# Designing a minibinder against a Vibrio DUF1488 protein

The surface our binder covers has two parts: an extended stretch at the target's N-terminus, and beside it a helix rich in acidic side chains. The target is a DUF1488 domain-containing protein from an unclassified Vibrio, and the sequence may be just one domain of it. Every structure and outcome here reflects how a prediction model sees the interface, and none comes from the bench.

Target sequence: MNQAILFADIQDWNDELNIVEFYAQNAGTLIECSISKQKLAAISGVREINSSNAVNIFLQYRFDIEEIAEDMIEDEQFNHLDQIQIR

Starting minibinder, 84 residues: GRSSRITIIRARYRLVEKDGEEFYRVRVRLIDNRTGRVLTAAFRVPLDQPATTPAVEIRFDGIDVALFFDADSGTVWLYDVDDQ

In silico complex, binder last:
Amino acid sequence: MNQAILFADIQDWNDELNIVEFYAQNAGTLIECSISKQKLAAISGVREINSSNAVNIFLQYRFDIEEIAEDMIEDEQFNHLDQIQIR
Amino acid sequence: GRSSRITIIRARYRLVEKDGEEFYRVRVRLIDNRTGRVLTAAFRVPLDQPATTPAVEIRFDGIDVALFFDADSGTVWLYDVDDQ
Repeated sequence: MNQAILFADIQDWNDELNIVEFYAQNAGTLIECSISKQKLAAISGVREINSSNAVNIFLQYRFDIEEIAEDMIEDEQFNHLDQIQIR
Repeated sequence: GRSSRITIIRARYRLVEKDGEEFYRVRVRLIDNRTGRVLTAAFRVPLDQPATTPAVEIRFDGIDVALFFDADSGTVWLYDVDDQ
């Protein structure tokens, strides 16, 4: 039986850092993930990303964004705080 | 017994190689039909995994779900492990 990486249905815009925060769980360990405003704009083609639309845009591309995060987790591309930052 | 509570609403897979080993990386989006909550599960499937053997068991909204992958057809399905 293999292990799964699970992405919960929780997304938060962080206005101070201009990121969308989201979360993965791997073998019981919580992994904090984020995607920058700039990367989200690049993926979506939306130029003006702000607090009023960021989470909605994230949700439209959620499957693709979580695939990037999965790739980074599998490749062990954690920062010094054990976070996955998609920039 | 089967449950209609958890369903697969999207699936994607690809063949990958890492450290000299080939396997499928499979991702599924699940919805809990009672709550509307969504979960994405990503997992590896060995090339020799039989389609009739669960690839992974996960827990979603208190329900144990077995996920199966058939590489020949590229399909994923589920079975509610707790549904008796």

At the outset, the binder's first two strands present arginines to the target helix, around F63, D64, E67, E70 and D71. Its third strand pairs backbone to backbone with the target's I5 and F7, and its fourth meets the residues from M1 to L6. Each round mutates the best binder so far, which we call the reference.

## Round 1: A42E

We begin with A42E, in the binder's third strand, and it is predicted to destabilize the complex.

The alanine pairs its backbone with the target's I5 and rests against E70. Glutamate keeps that pairing and also reaches the target's F7 and E67, but it puts a negative charge next to E70. Repulsion plausibly outweighs the added packing. Elsewhere, salt bridges to the target's D71 shift, with the binder's R44 gaining one and R14 losing one. We keep the alanine.

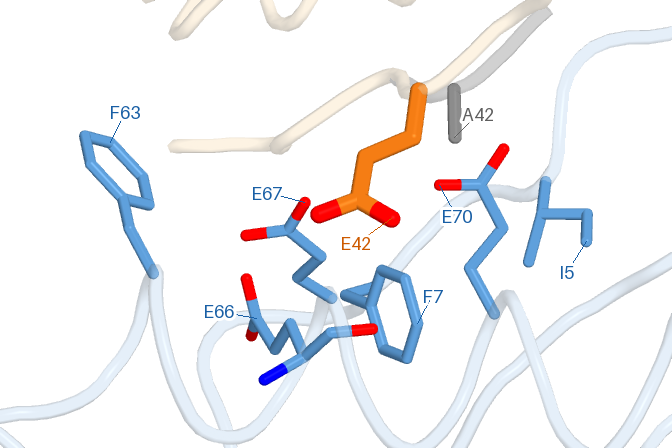
A42E near the target's I5, F7, E67 and E70, with the old side chain gray, the new one orange and target residues blue. Only one of the repeated predictions is pictured each time, with dashes for its possible hydrogen bonds; the text goes by what most predictions agree on, which may be fewer bonds.

## Round 2: F43A

One position along, we try F43A. Computed binding goes down sharply.

The phenylalanine packs against the target's A4, whereas alanine loses that contact and only grazes E70. The binder's R14 and K18 also let go of the helix. A large hydrophobic side chain seems to be needed here, perhaps to support the binder's own fold as well as to cover A4. F43 stays.

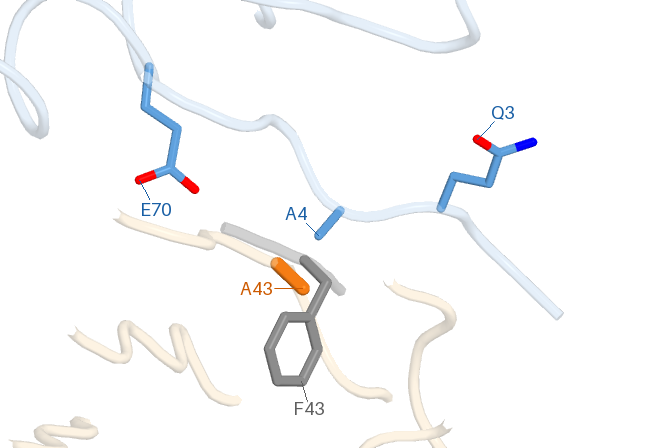
F43A with the target's Q3, A4 and E70.

## Round 3: R25Y

With R25Y, in the second strand, the design is expected to be a much weaker binder.

The arginine lies against the target's E70 and forms salt bridges with E70 and D71. Tyrosine still packs on E70 and donates a hydrogen bond to it, but has no charge to offer. The binder's neighboring R27 loses some of its hold too. On such an acidic patch, the missing positive charge is the likely cost, and we retain R25.

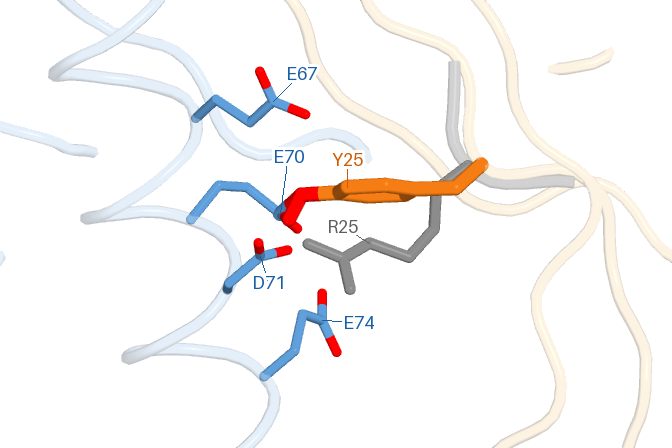
R25Y with the target's E67, E70, D71 and E74.

## Round 4: L39K and A42Q

Two third-strand mutations arrive together, L39K and A42Q, and predicted binding is greatly reduced.

In the reference, L39 packs against the target's L6, while A42 sits by I5 and E70. The mutant cannot be placed on the target with confidence, so we have no new contacts to read. Lysine may suit the hydrophobic neighbor poorly, or glutamine may crowd the alanine's site, but we cannot separate the two. Neither is kept.

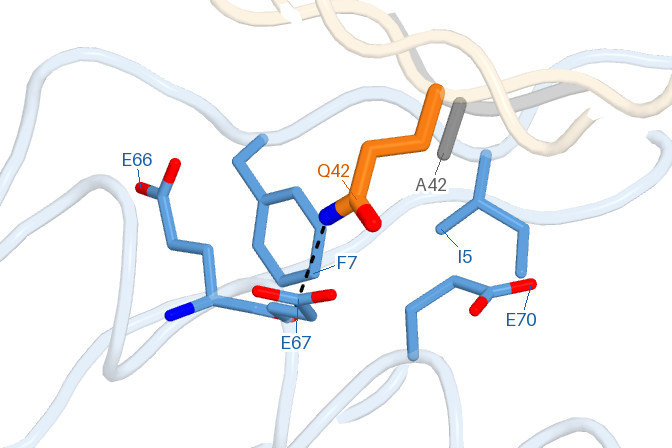
A42Q with the target's I5, F7, E66, E67 and E70.

## Round 5: R10L

Moving to the first strand, R10L leaves predicted binding essentially unchanged.

Both arginine and leucine pack against the target's F63. Remember that arginine has a hydrocarbon stem beneath its charged tip. That stem may be all this contact uses, which would explain why leucine can stand in. With no clear gain, the reference keeps R10.

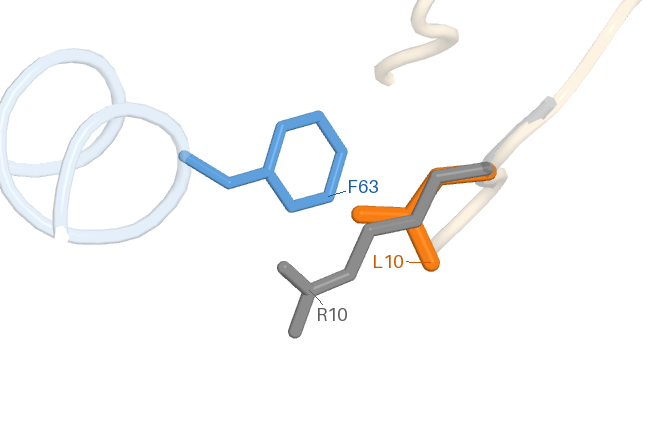
R10L beside the target's F63.

## Round 6: A55E

Next comes A55E, in the fourth strand, and the modelled interaction gets weaker.

The alanine's backbone hydrogen-bonds with the target's N2. Glutamate preserves the backbone-to-backbone pairing, but a further hydrogen bond to N2 disappears and the longer side chain finds no partner. It may disturb the local fit, or its charge may be unwelcome on an acidic target. A55 remains.

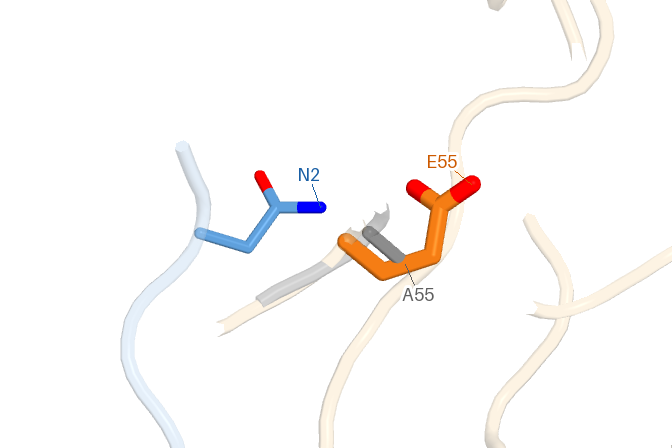
A55E beside the target's N2.

## Round 7: E57V

For E57V, on the same strand, computed binding holds about level.

The glutamate packs against the target's M1, and valine makes no lasting contact with the target. Since losing it costs so little, this contact with the very end of the chain probably contributes little. We continue with E57.

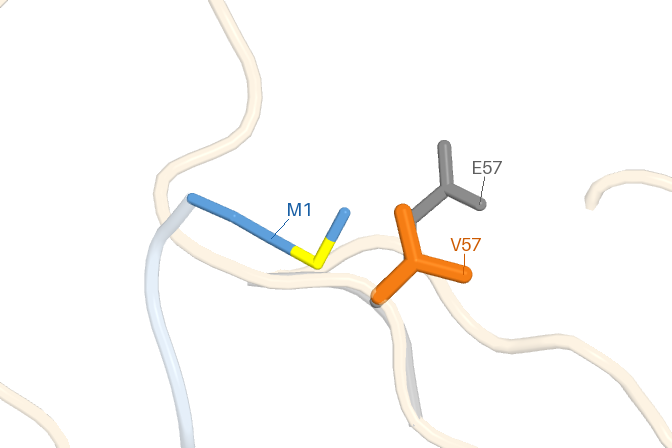
E57V beside the target's M1.

## Round 8: I58M

The mutation I58M is predicted to destabilize the complex.

Isoleucine and methionine both pack against the target's L6, so the contacts do not explain the difference. One possibility is that the branched isoleucine, which favors strands, holds this segment better than flexible methionine. Isoleucine stays.

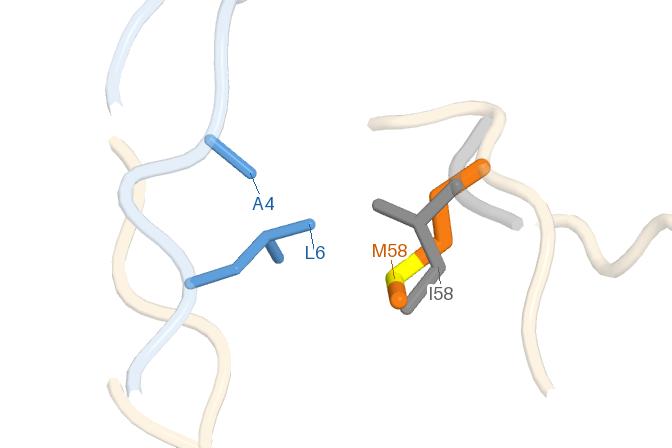
I58M with the target's A4 and L6.

## Round 9: R25N

We return to the second strand with R25N, and predicted binding is reduced.

Asparagine hydrogen-bonds to the target's E70, but gives up the arginine's packing there and its salt bridges to E70 and D71. The drop is smaller than with tyrosine, yet both suggest that a neutral hydrogen bond cannot replace a long, positively charged side chain here. R25 is retained.

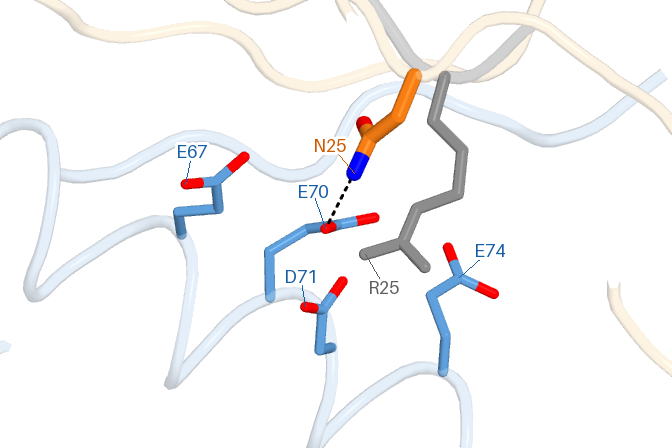
R25N with the target's E67, E70, D71 and E74.

## Round 10: K18H and T40K

This round combines K18H in the first strand with T40K in the third. The modelled interaction gets much weaker.

The binder's K18 hydrogen-bonds to the backbone of the target's E74, while histidine only brushes D75. T40 pairs with the backbone of the target's F7, packs against that residue and hydrogen-bonds to E66. Lysine keeps the backbone pairing but trades the other contacts for packing on F63 and E66 and a salt bridge to E70.

Notice that the binder's R25 loses its own bridge to E70 and picks up E74, so the new charge may simply compete with an existing one. We cannot assign the loss to either mutation alone, and both are dropped.

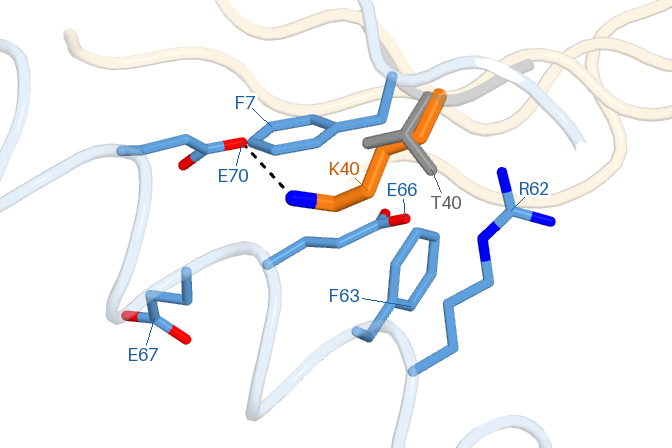
T40K with the target's F7, R62, F63, E66, E67 and E70.

## Round 11: V38S

Now we try V38S, in the third strand, and computed binding goes up.

Valine engages the target through a backbone hydrogen bond to D9. With serine, we instead see a hydrogen bond to the target's R62. A small hydroxyl-bearing side chain plausibly suits this charged corner better than a hydrophobic one. The V38S design becomes the reference.

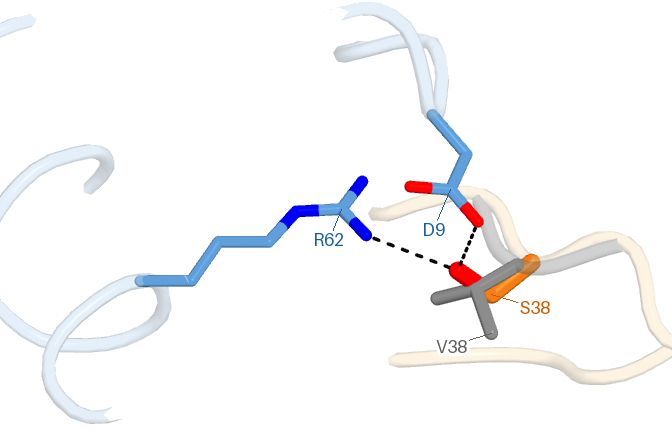
V38S with the target's D9 and R62.

## Round 12: A55L

On this new reference, A55L is expected to give a weaker binder.

Alanine and leucine each hydrogen-bond to the target's N2 through the backbone, and leucine adds no packing, so the contacts offer little explanation. Since charged glutamate and hydrophobic leucine both fare worse, size may be the common problem. We keep A55.

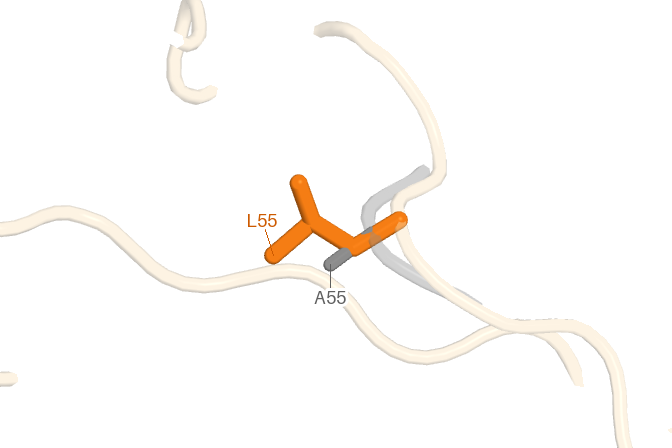
A55L, with no target residue close enough to be drawn.

## Round 13: L39E

With L39E, predicted binding is reduced.

Glutamate still packs against the target's L6, as leucine does, but brings a charge to a hydrophobic contact. The helix contacts also rearrange: the binder's R25 gains a bridge to E74, while K18 and R27 lose hydrogen bonds to the target's backbone. A dislike of charge at position 39 would fit both this result and the earlier pair containing L39K. Leucine stays.

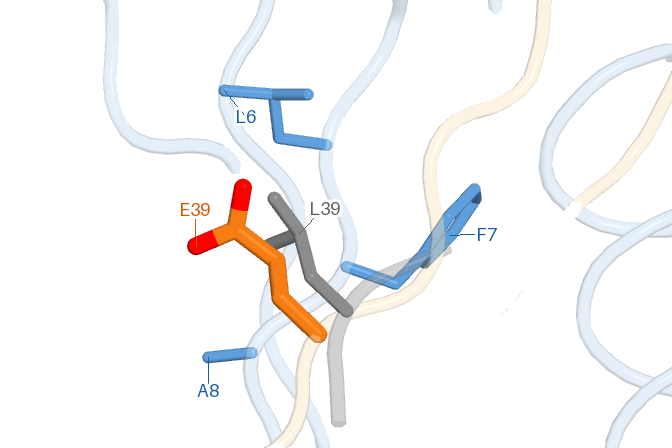
L39E with the target's L6, F7 and A8.

## Round 14: R10K

Back in the first strand, R10K makes no appreciable difference to computed binding.

Lysine packs against the target's F63, just as arginine and leucine do. This supports the idea that the position needs a hydrocarbon surface and cares little about charge. The reference stands.

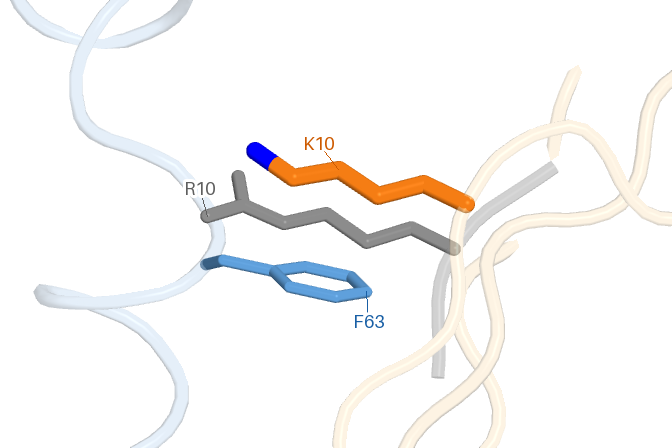
R10K beside the target's F63.

## Round 15: R25H and A41W

Here R25H is paired with A41W, and computed binding goes down steeply.

In the reference, R25 bridges to the target's E70 and D71, and the third strand's A41 lightly touches I5 and L6. The prediction gives no reliable placement for the mutant. Mostly neutral histidine would be unlikely to sustain those bridges, and tryptophan may be too bulky, but neither effect is isolated. Both mutations are discarded.

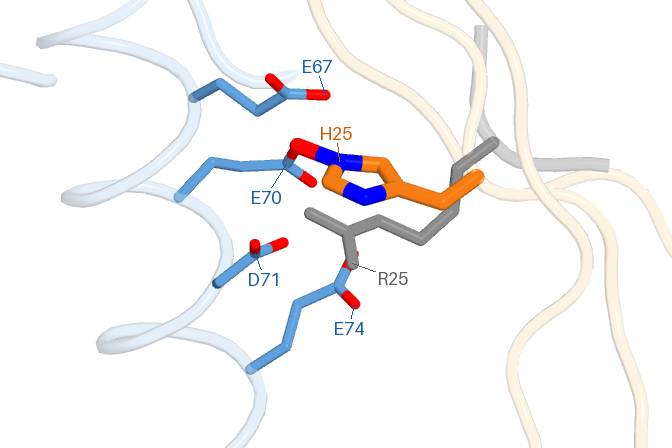
R25H with the target's E67, E70, D71 and E74.

## Round 16: L39I and V56T

We combine L39I in the third strand with V56T in the fourth, and the pair is predicted to stabilize the complex.

Isoleucine stays hydrophobic but only skims the target's L6 and F7, where leucine packs against L6. In the reference, V56 rests against the target's N2. Threonine has a similar shape, and its hydroxyl allows a hydrogen bond to the N2 backbone.

On the helix, the binder's R25 adds a bridge to E74 and R12 gains a hydrogen bond to the F63 backbone, while K18 and R27 lose some contacts. The threonine's bond is an appealing explanation, but the credit belongs to the pair. Both mutations enter the reference.

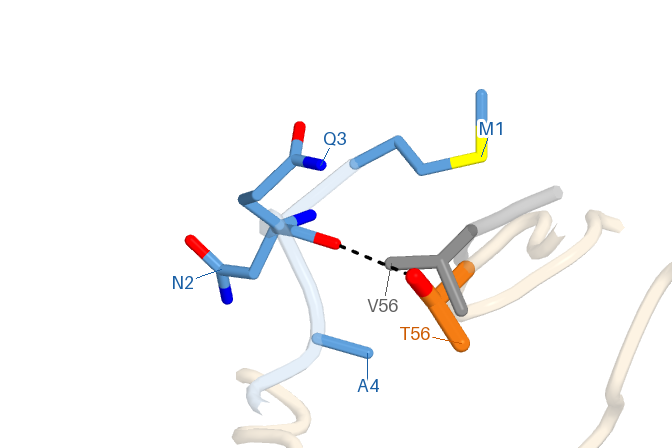
V56T with the target's M1, N2, Q3 and A4.

## Round 17: T7R and R59T

With T7R in the first strand and R59T in the fourth, the modelled interaction stays about the same.

Neither residue at binder position 7 makes a persistent target contact, and both residues at position 59 only graze the target's L6. These sites appear peripheral, so the flat result is unsurprising. Neither mutation is carried forward.

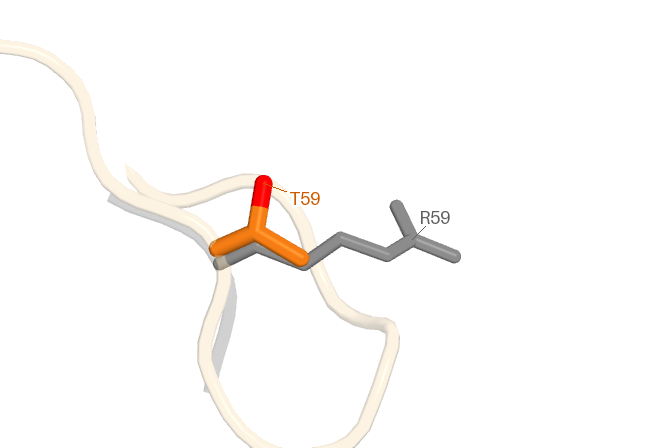
R59T, with no target residue close enough to be drawn.

## What this target wants from a binder

The best design is the one from round 16, carrying V38S, L39I and V56T. It is expected to be a much stronger binder than the start, and its interface is predicted with confidence.

Final sequence: GRSSRITIIRARYRLVEKDGEEFYRVRVRLIDNRTGRSITAAFRVPLDQPATTPATEIRFDGIDVALFFDADSGTVWLYDVDDQ

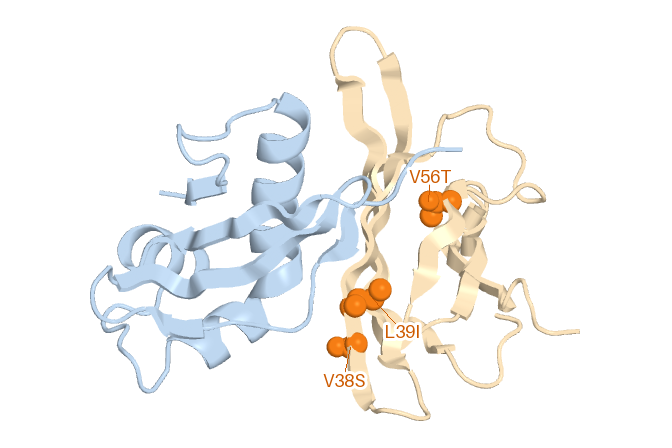
The whole final complex, with the target pale blue, the binder pale orange and the side chains that differ from the start as orange spheres.

Facing the acidic helix, the predictions favor long, positively charged side chains. The best-tested is the binder's R25, which finally bridges to the target's E70, D71 and E74. Binder residues R12, R14, K18, R27 and R44 supply further salt bridges. Against the target's F63, position 10 accepts arginine, lysine or leucine.

Along the target's N-terminal stretch, the predictions favor backbone pairing through the binder's T40, A42 and A55, with small side chains at 42 and 55. They favor hydrophobic F43 against the target's A4 and I58 against L6. Serine suits binder position 38, where it ends up hydrogen-bonding to the target's D9, and I39 with T56 is favored as a pair.

The changes to avoid, by these predictions, are neutral replacements for R25, acidic residues at 39 or 42, larger residues at 55, alanine at 43 and methionine at 58. Added positive charge is no guarantee either, since both designs that put lysine into the third strand fare far worse in the model, though each also carries another mutation.